# Side-chain swaps in a minibinder against RuvC

The target is the crossover junction endodeoxyribonuclease RuvC from a Rhodothermaceae bacterium, a member of the enzyme family that cuts Holliday junctions during DNA recombination. The modelled site consists mainly of helices and loops in the C-terminal half of the chain, together with a short loop near the N-terminus.

Target sequence: MRILGIDPGSSQTGYGVIDADNRVHGYGVVALTGDHMLRIQTIYHEVTRLVTQLKPNTCAIEMPVYGSNPQAMLKLGRAQAAAMLAILNQGLSVAQYTPKTVKRSVTGNGNASKEQVAYMVSSLLKFEGLNEGVPHDASDALAVAFCHKERELTGKKSDQPRYSGWAAFVRENPDRVIEGK

The binder is a 69-residue protein with four helices.

Starting sequence: GDEDYERVVDFVQTLSPADRREVVDMLSRLSDAAFLIFLRFMRAQEISSREQLAAVRFFIERLLRAQRQ

Computed backbone of the complex, before any changes:
């Protein structure tokens, strides 16, 4: 099972594909140049190509956050729609997540910095067969894919954590951990 | 499931008494949300032995830092 994450932007669109075991199958950035209409077309074509090449089973996109510039928000909305249409035309569903939900899924804090997100992504995912290094330009898209994977897989009872946290685990198992002093 | 917690217990038991106390104390300060992310890290990186302590300590420190924001 492969999960595609998309992070639409005004100058570039990030993408990342992971599997249920947190292995990375591809990541990168689609650079956007030219006028807005050309950028919309580029997003559609490149996302179509990515779906064909990387063969995700499910897809997720980060929702744009409302900013102070309405024209920028419209452009981001169109960029997101182009990516969504490319996915839908391949017969796949697409989930949407807010930046706060994505950040919380990776760091535990919905207000985490981009640096914190990038670090957590590099630590949570396996980049087998890839050069080392932090995936700076694709970190947000990989985080979207991770967020979606966690919500899809963790929603099954067999994948639910038995305890809500460390304190609950220690309370139920005092002799196994605390005795290690 | 339970396999994730067993991985944490097994790892902690490979540590010296001093390092074990340090890691258990750090884990006790994680929020419930951050601890679940820690379980995902342990599984993804196949943490199993004391040779991985530096990576584990650094990851917990980053979770604690994010928690304070």

All structures and effects on binding described here are computed predictions, and none is a measurement. Each design carries one or two swaps in the binder and is compared with the working design, meaning the best variant so far, which at first is the starting sequence.

## Helices 2 and 4 and the end of helix 3

When R20M in helix 2 and L63I in helix 4 are introduced together, predicted binding declines. The first swap replaces a positive charge with a flexible nonpolar chain, and the second moves a side-chain branch closer to the backbone. Neither this design nor the starting one can be placed reliably on the target, so contacts cannot explain the result. Both swaps are dropped.

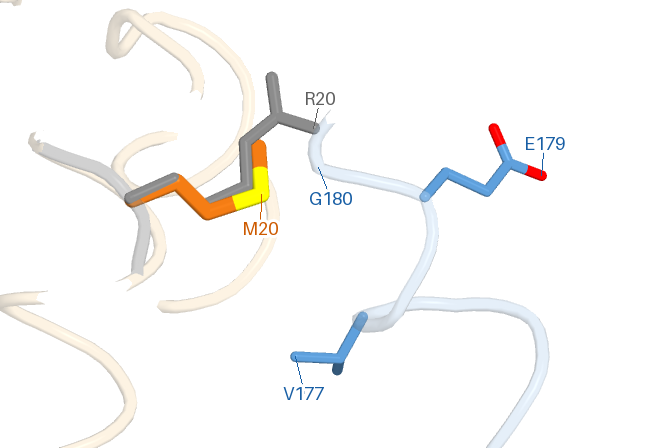
Binder swap R20M near target V177, E179 and G180, with the old binder laid onto the new pose, the old side chain in gray, the new one in orange and target residues in blue. Only one of the repeated predictions is pictured each time, with dashes for its possible hydrogen bonds; some don't hold up in repeat predictions, and the text doesn't count them.

For the E46W variant, the interface is predicted to bind worse. A large aromatic ring replaces an acidic group in the loop between helices 3 and 4. Exposing such a ring to solvent could be costly, but the binder's placement remains too uncertain to support an explanation. Binder E46 stays.

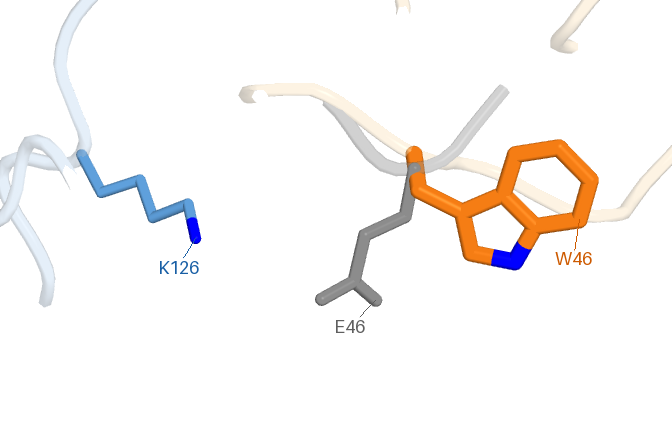
Binder swap E46W, shown with target K126.

The predicted effect of Q45E, at the end of helix 3, is a reduction in binding. Glutamate has nearly the shape of glutamine, but it is negatively charged and lacks the amide that donates hydrogen bonds. With no dependable model of the complex, neither difference can be tied to a contact. The starting sequence remains the working design.

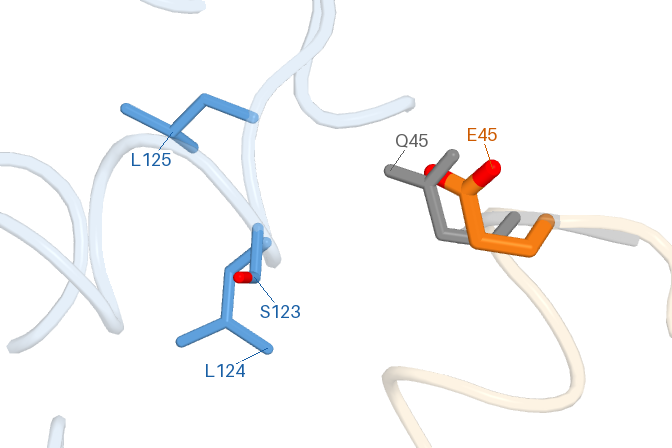
Binder swap Q45E beside target S123, L124 and L125.

## The target-facing sides of helices 3 and 4

Binding is evaluated for I37V in helix 3 with R62G in helix 4, and the pair is predicted to help. The binder now takes a well-defined position, with its V37 resting against target V106 and its G62 just grazing target Y119 and M120. Both swaps shrink a side chain, which may let the helices settle closer to the target, although their contributions cannot be separated. Both enter the working design.

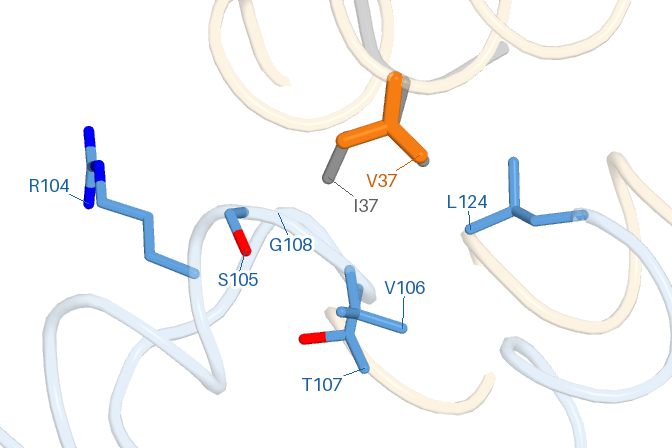
Binder swap I37V with target residues R104 to G108 and L124.

Under R40H, in helix 3, the interface is expected to become far weaker. Binder R40 lies against target F146 and E150 and forms a salt bridge with the latter, whereas the histidine variant has no reliable placement. Histidine is shorter and mostly uncharged at neutral pH, so it probably cannot replace that ion pair. R40 is retained.

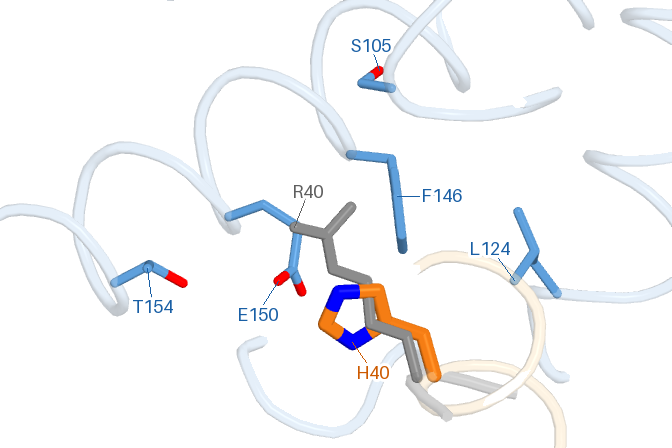
Binder swap R40H among target S105, L124, F146, E150 and T154.

When F58E and A66R are introduced into helix 4, modelled binding falls sharply. In the working design, binder F58 leans on target Y119 and hydrogen-bonds to it through the backbone, while the backbone of binder A66 bonds to target N109. With both swaps, the complex loses its defined arrangement. Either the exchange of a ring for a charge or the bulk added at a close contact could be responsible, and the pair is not kept.

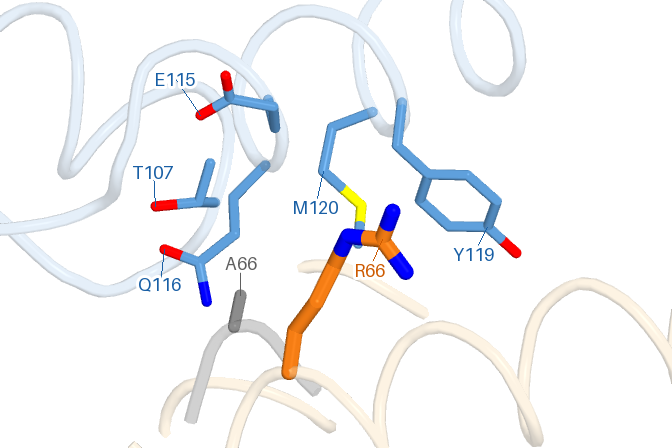
Binder swap A66R with target T107, E115, Q116, Y119 and M120.

For the F59V variant, also in helix 4, the interface is predicted to bind better. Binder F59 touches target M120, S123 and L124, and the smaller valine keeps S123 and L124. Elsewhere, binder F41 gains contact with target L124 and binder A66 with target T107, while binder V37 leaves target V106. Removing the ring may allow neighboring positions to fit more closely around this largely nonpolar patch. F59V is carried forward.

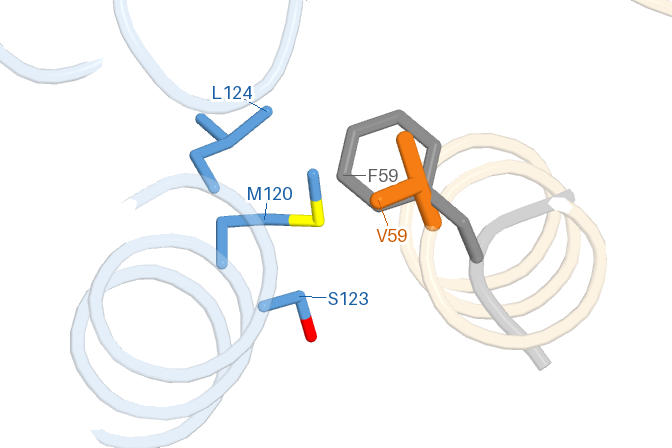
Binder swap F59V facing target M120, S123 and L124.

The computed effect of A33Y in helix 3 with L63V in helix 4 is a large reduction in binding. Binder A33 sits against target G108, and tyrosine extends that contact to target R104. Binder L63 fits against target T107 and M120, whereas valine only brushes target T107, N109 and Q116.

The binder also shifts: its A34 and V37 meet target G108, and its V37, F41 and Q45 all lose their interactions with target L124. The larger residue at 33 may push helix 3 aside, the shorter one at 63 may leave helix 4 poorly supported, or both may apply. Neither swap is adopted.

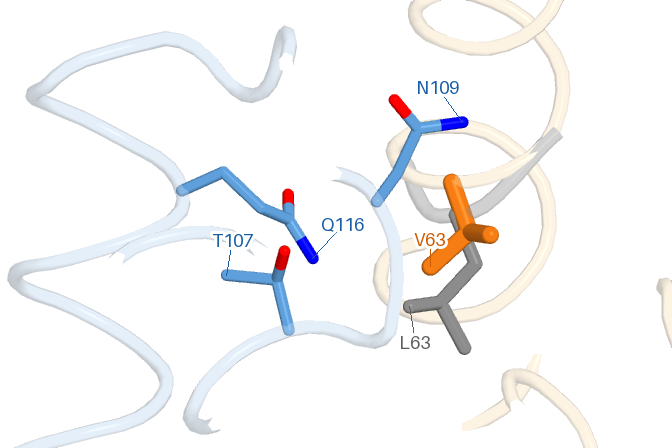
Binder swap L63V near target T107, N109 and Q116, with the old binder laid onto the new pose.

Binding is evaluated for F58E alone, which helps in the prediction. In the current working design, binder F58 contributes only its backbone hydrogen bond to target Y119. Glutamate preserves that bond, lies against target Y119 and S123, and adds a hydrogen bond to S123, so it appears to suit these hydroxyl-bearing neighbors. The result points to A66R as the likelier liability in the earlier pair, although that design also lacks F59V. F58E joins the working design.

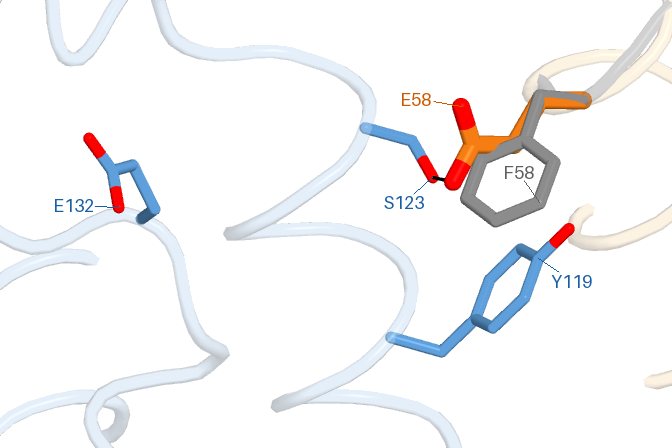
Binder swap F58E with target Y119, S123 and E132.

## The surface around target L124

Under Q45E in helix 3 and G62R in helix 4, the modelled interface becomes far weaker. Binder Q45 hydrogen-bonds to the backbone of target L124 and rests against target K126, while binder G62 lies lightly against target Y119 and M120. The variant cannot be positioned with confidence.

Glutamate could not donate a hydrogen bond to a backbone carbonyl, and arginine may crowd the target helix. Both inferences agree with the earlier designs at these positions, but the loss cannot be apportioned between the swaps. The working design is unchanged.

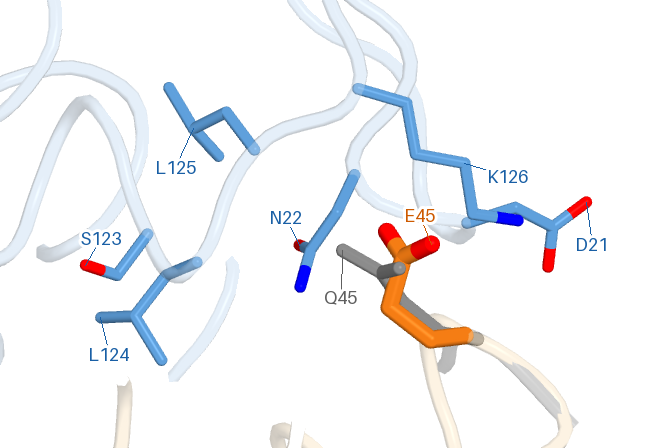
Binder swap Q45E near target D21, N22 and S123 to K126, with the variant laid onto the earlier design's pose.

When F41Y is introduced into helix 3, predicted binding declines. Either ring contacts target L124, but in the variant binder V59 loses its packing against L124 and binder E58 its packing against target S123. Binder Y5 also loses a hydrogen bond to the backbone of target Y163. New contacts, from binder Y5 and V24 to target W166 and from binder V37 to target V106, evidently do not compensate. The added hydroxyl may fit poorly in this nonpolar cluster, and F41 stays.

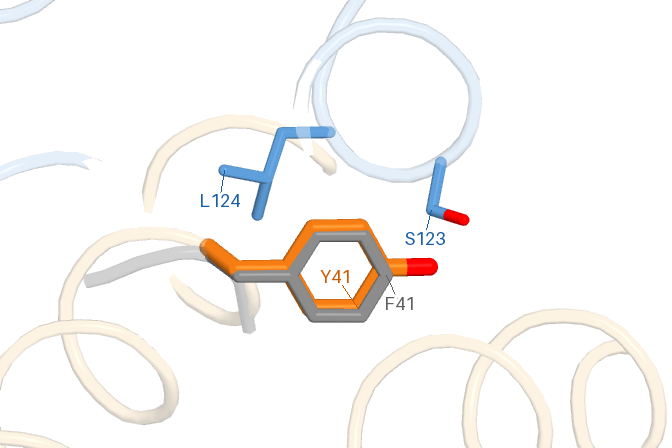
Binder swap F41Y beside target S123 and L124.

For the Q45R variant, the interface is computed to bind better. Arginine at the end of helix 3 keeps the hydrogen bond to the backbone of target L124 and the contact with target K126, and it also reaches target N22 on a separate loop. The position appears to reward a long hydrogen-bond donor, which would explain why arginine ranks above glutamine and glutamate below it. Q45R is carried forward.

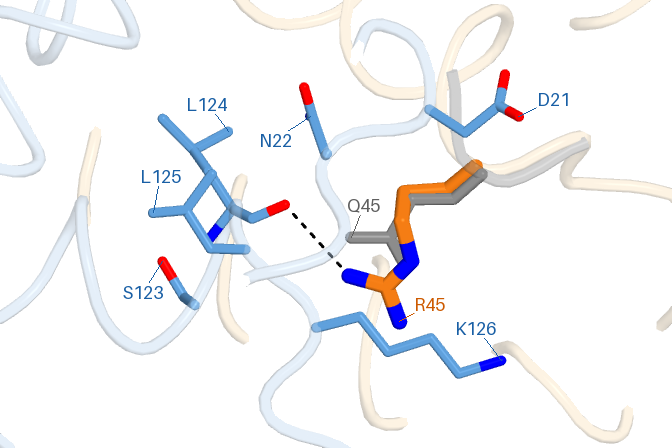
Binder swap Q45R with target D21, N22 and S123 to K126.

## The target's C-terminal segment

The predicted effect of R21A in helix 2 with L39I in helix 3 is a reduction in binding. Binder R21 makes only glancing contact with target G180, which alanine loses, and neither residue at binder position 39 touches the target consistently. Direct contacts therefore explain little.

Farther away, binder Y5 trades its hydrogen bond to the backbone of target Y163 for packing against target G165 and W166. Binder D32 and F35 lose contact with target S164 and G165, respectively. An indirect change in how this segment is held is plausible, and both swaps are set aside.

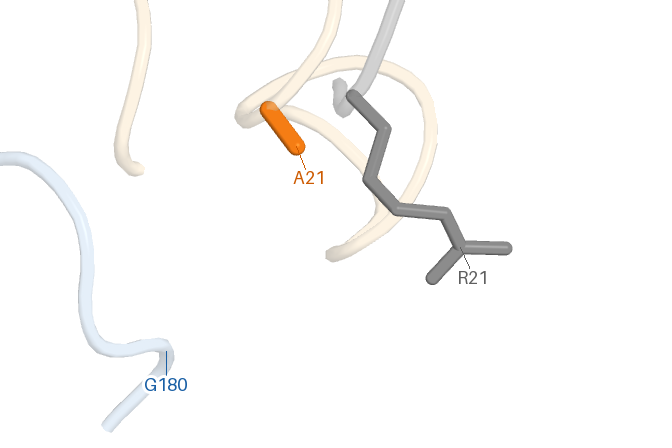
Binder swap R21A, shown with target G180.

Binding is evaluated for Y5P in helix 1, which is predicted to hurt. Proline still touches target Y163 and F169 but lacks tyrosine's hydrogen bond to the Y163 backbone. The salt bridge between binder D2 and target R162 also disappears, although binder D32 gains a hydrogen bond to the backbone of target G165. The lost polar contacts probably account for the decline, perhaps along with proline's constraint on the helix backbone. Y5 is retained.

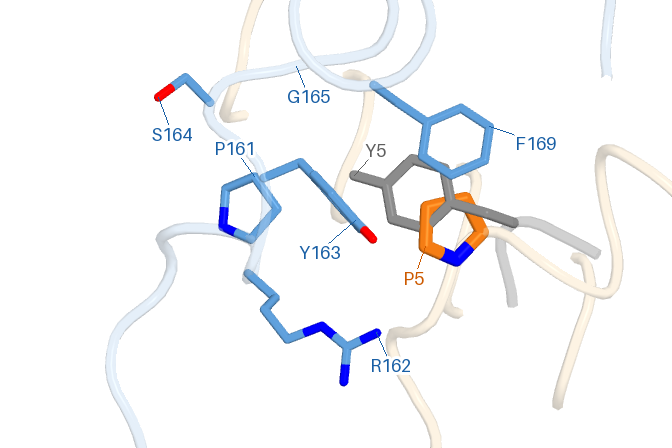
Binder swap Y5P with target P161 to G165 and F169.

Under F35S in helix 3 and E58Y in helix 4, the interface is expected to become weaker. Binder F35 lies against target G165 and W166. Serine keeps the former contact but replaces packing on the tryptophan with a hydrogen bond to its backbone. At binder position 58, tyrosine retains the backbone bond to target Y119 and loses glutamate's packing against target Y119 and S123.

Binder Y5 picks up interactions with target G165 and W166, yet the packing lost at one or both swapped positions seems to matter more. Neither swap is kept.

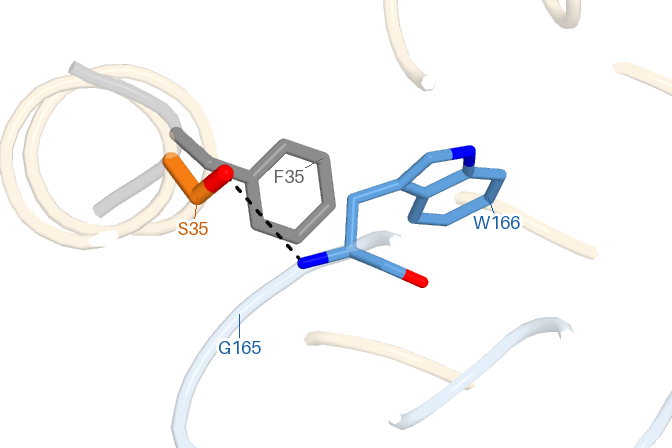
Binder swap F35S beside target G165 and W166.

## The end of helix 4

When R65A is introduced into the working design, predicted binding holds about steady. Binder position 65 hydrogen-bonds to target Q116 through its backbone, which alanine can do as well as arginine, so the side chain appears to contribute little. Binder R40 gains a contact with target T154 without a clear overall benefit, and the working design keeps R65.

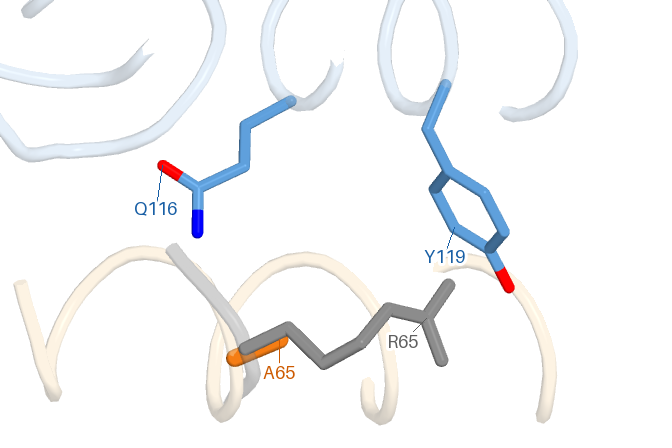
Binder swap R65A beside target Q116 and Y119.

## The interface as a whole

The best design of the series carries I37V, Q45R, F58E, F59V and R62G. It is predicted to bind far better than the starting sequence, and its interface is modelled with confidence.

Final sequence: GDEDYERVVDFVQTLSPADRREVVDMLSRLSDAAFLVFLRFMRAREISSREQLAAVREVIEGLLRAQRQ

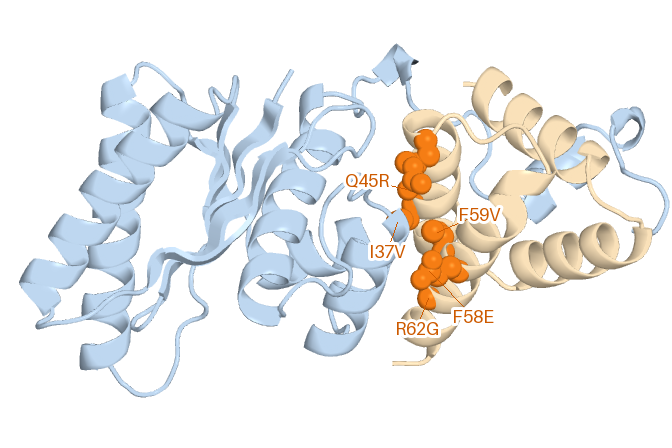
The whole final complex, with the target in pale blue, the binder in pale orange and the side chains that differ from the start as orange spheres.

The predictions favor a binder whose helices 3 and 4 fit closely against the target surface formed by T107, M120, S123 and L124. Binder V37, F41 and V59 gather around target L124, while binder L63 covers target T107 and M120. Valine is preferred to phenylalanine at 59, and phenylalanine to tyrosine at 41. Small residues at 33, 62 and 66, valine at 37 and leucine at 63 also accompany better predicted binding, although that evidence comes from paired swaps.

Around this center, the predictions favor specific polar side chains on the binder. Arginine at 40 pairs with target E150, arginine at 45 reaches target N22 and the L124 backbone, and glutamate at 58 lies beside target Y119 and S123. The target's C-terminal segment is held by binder Y5, by nonpolar binder V8, V9, L27 and F35 against target W166 and F169, and by salt bridges from binder D2 and E6 to target R162 and R176. Of the binder positions holding that segment, only 5 is varied on its own.

The predictions disfavor histidine at binder position 40, an acid at 45, tryptophan at 46 and proline at 5. More tentatively, they argue against giving up the ring at 35 or adding bulk where helices 3 and 4 approach the target most closely.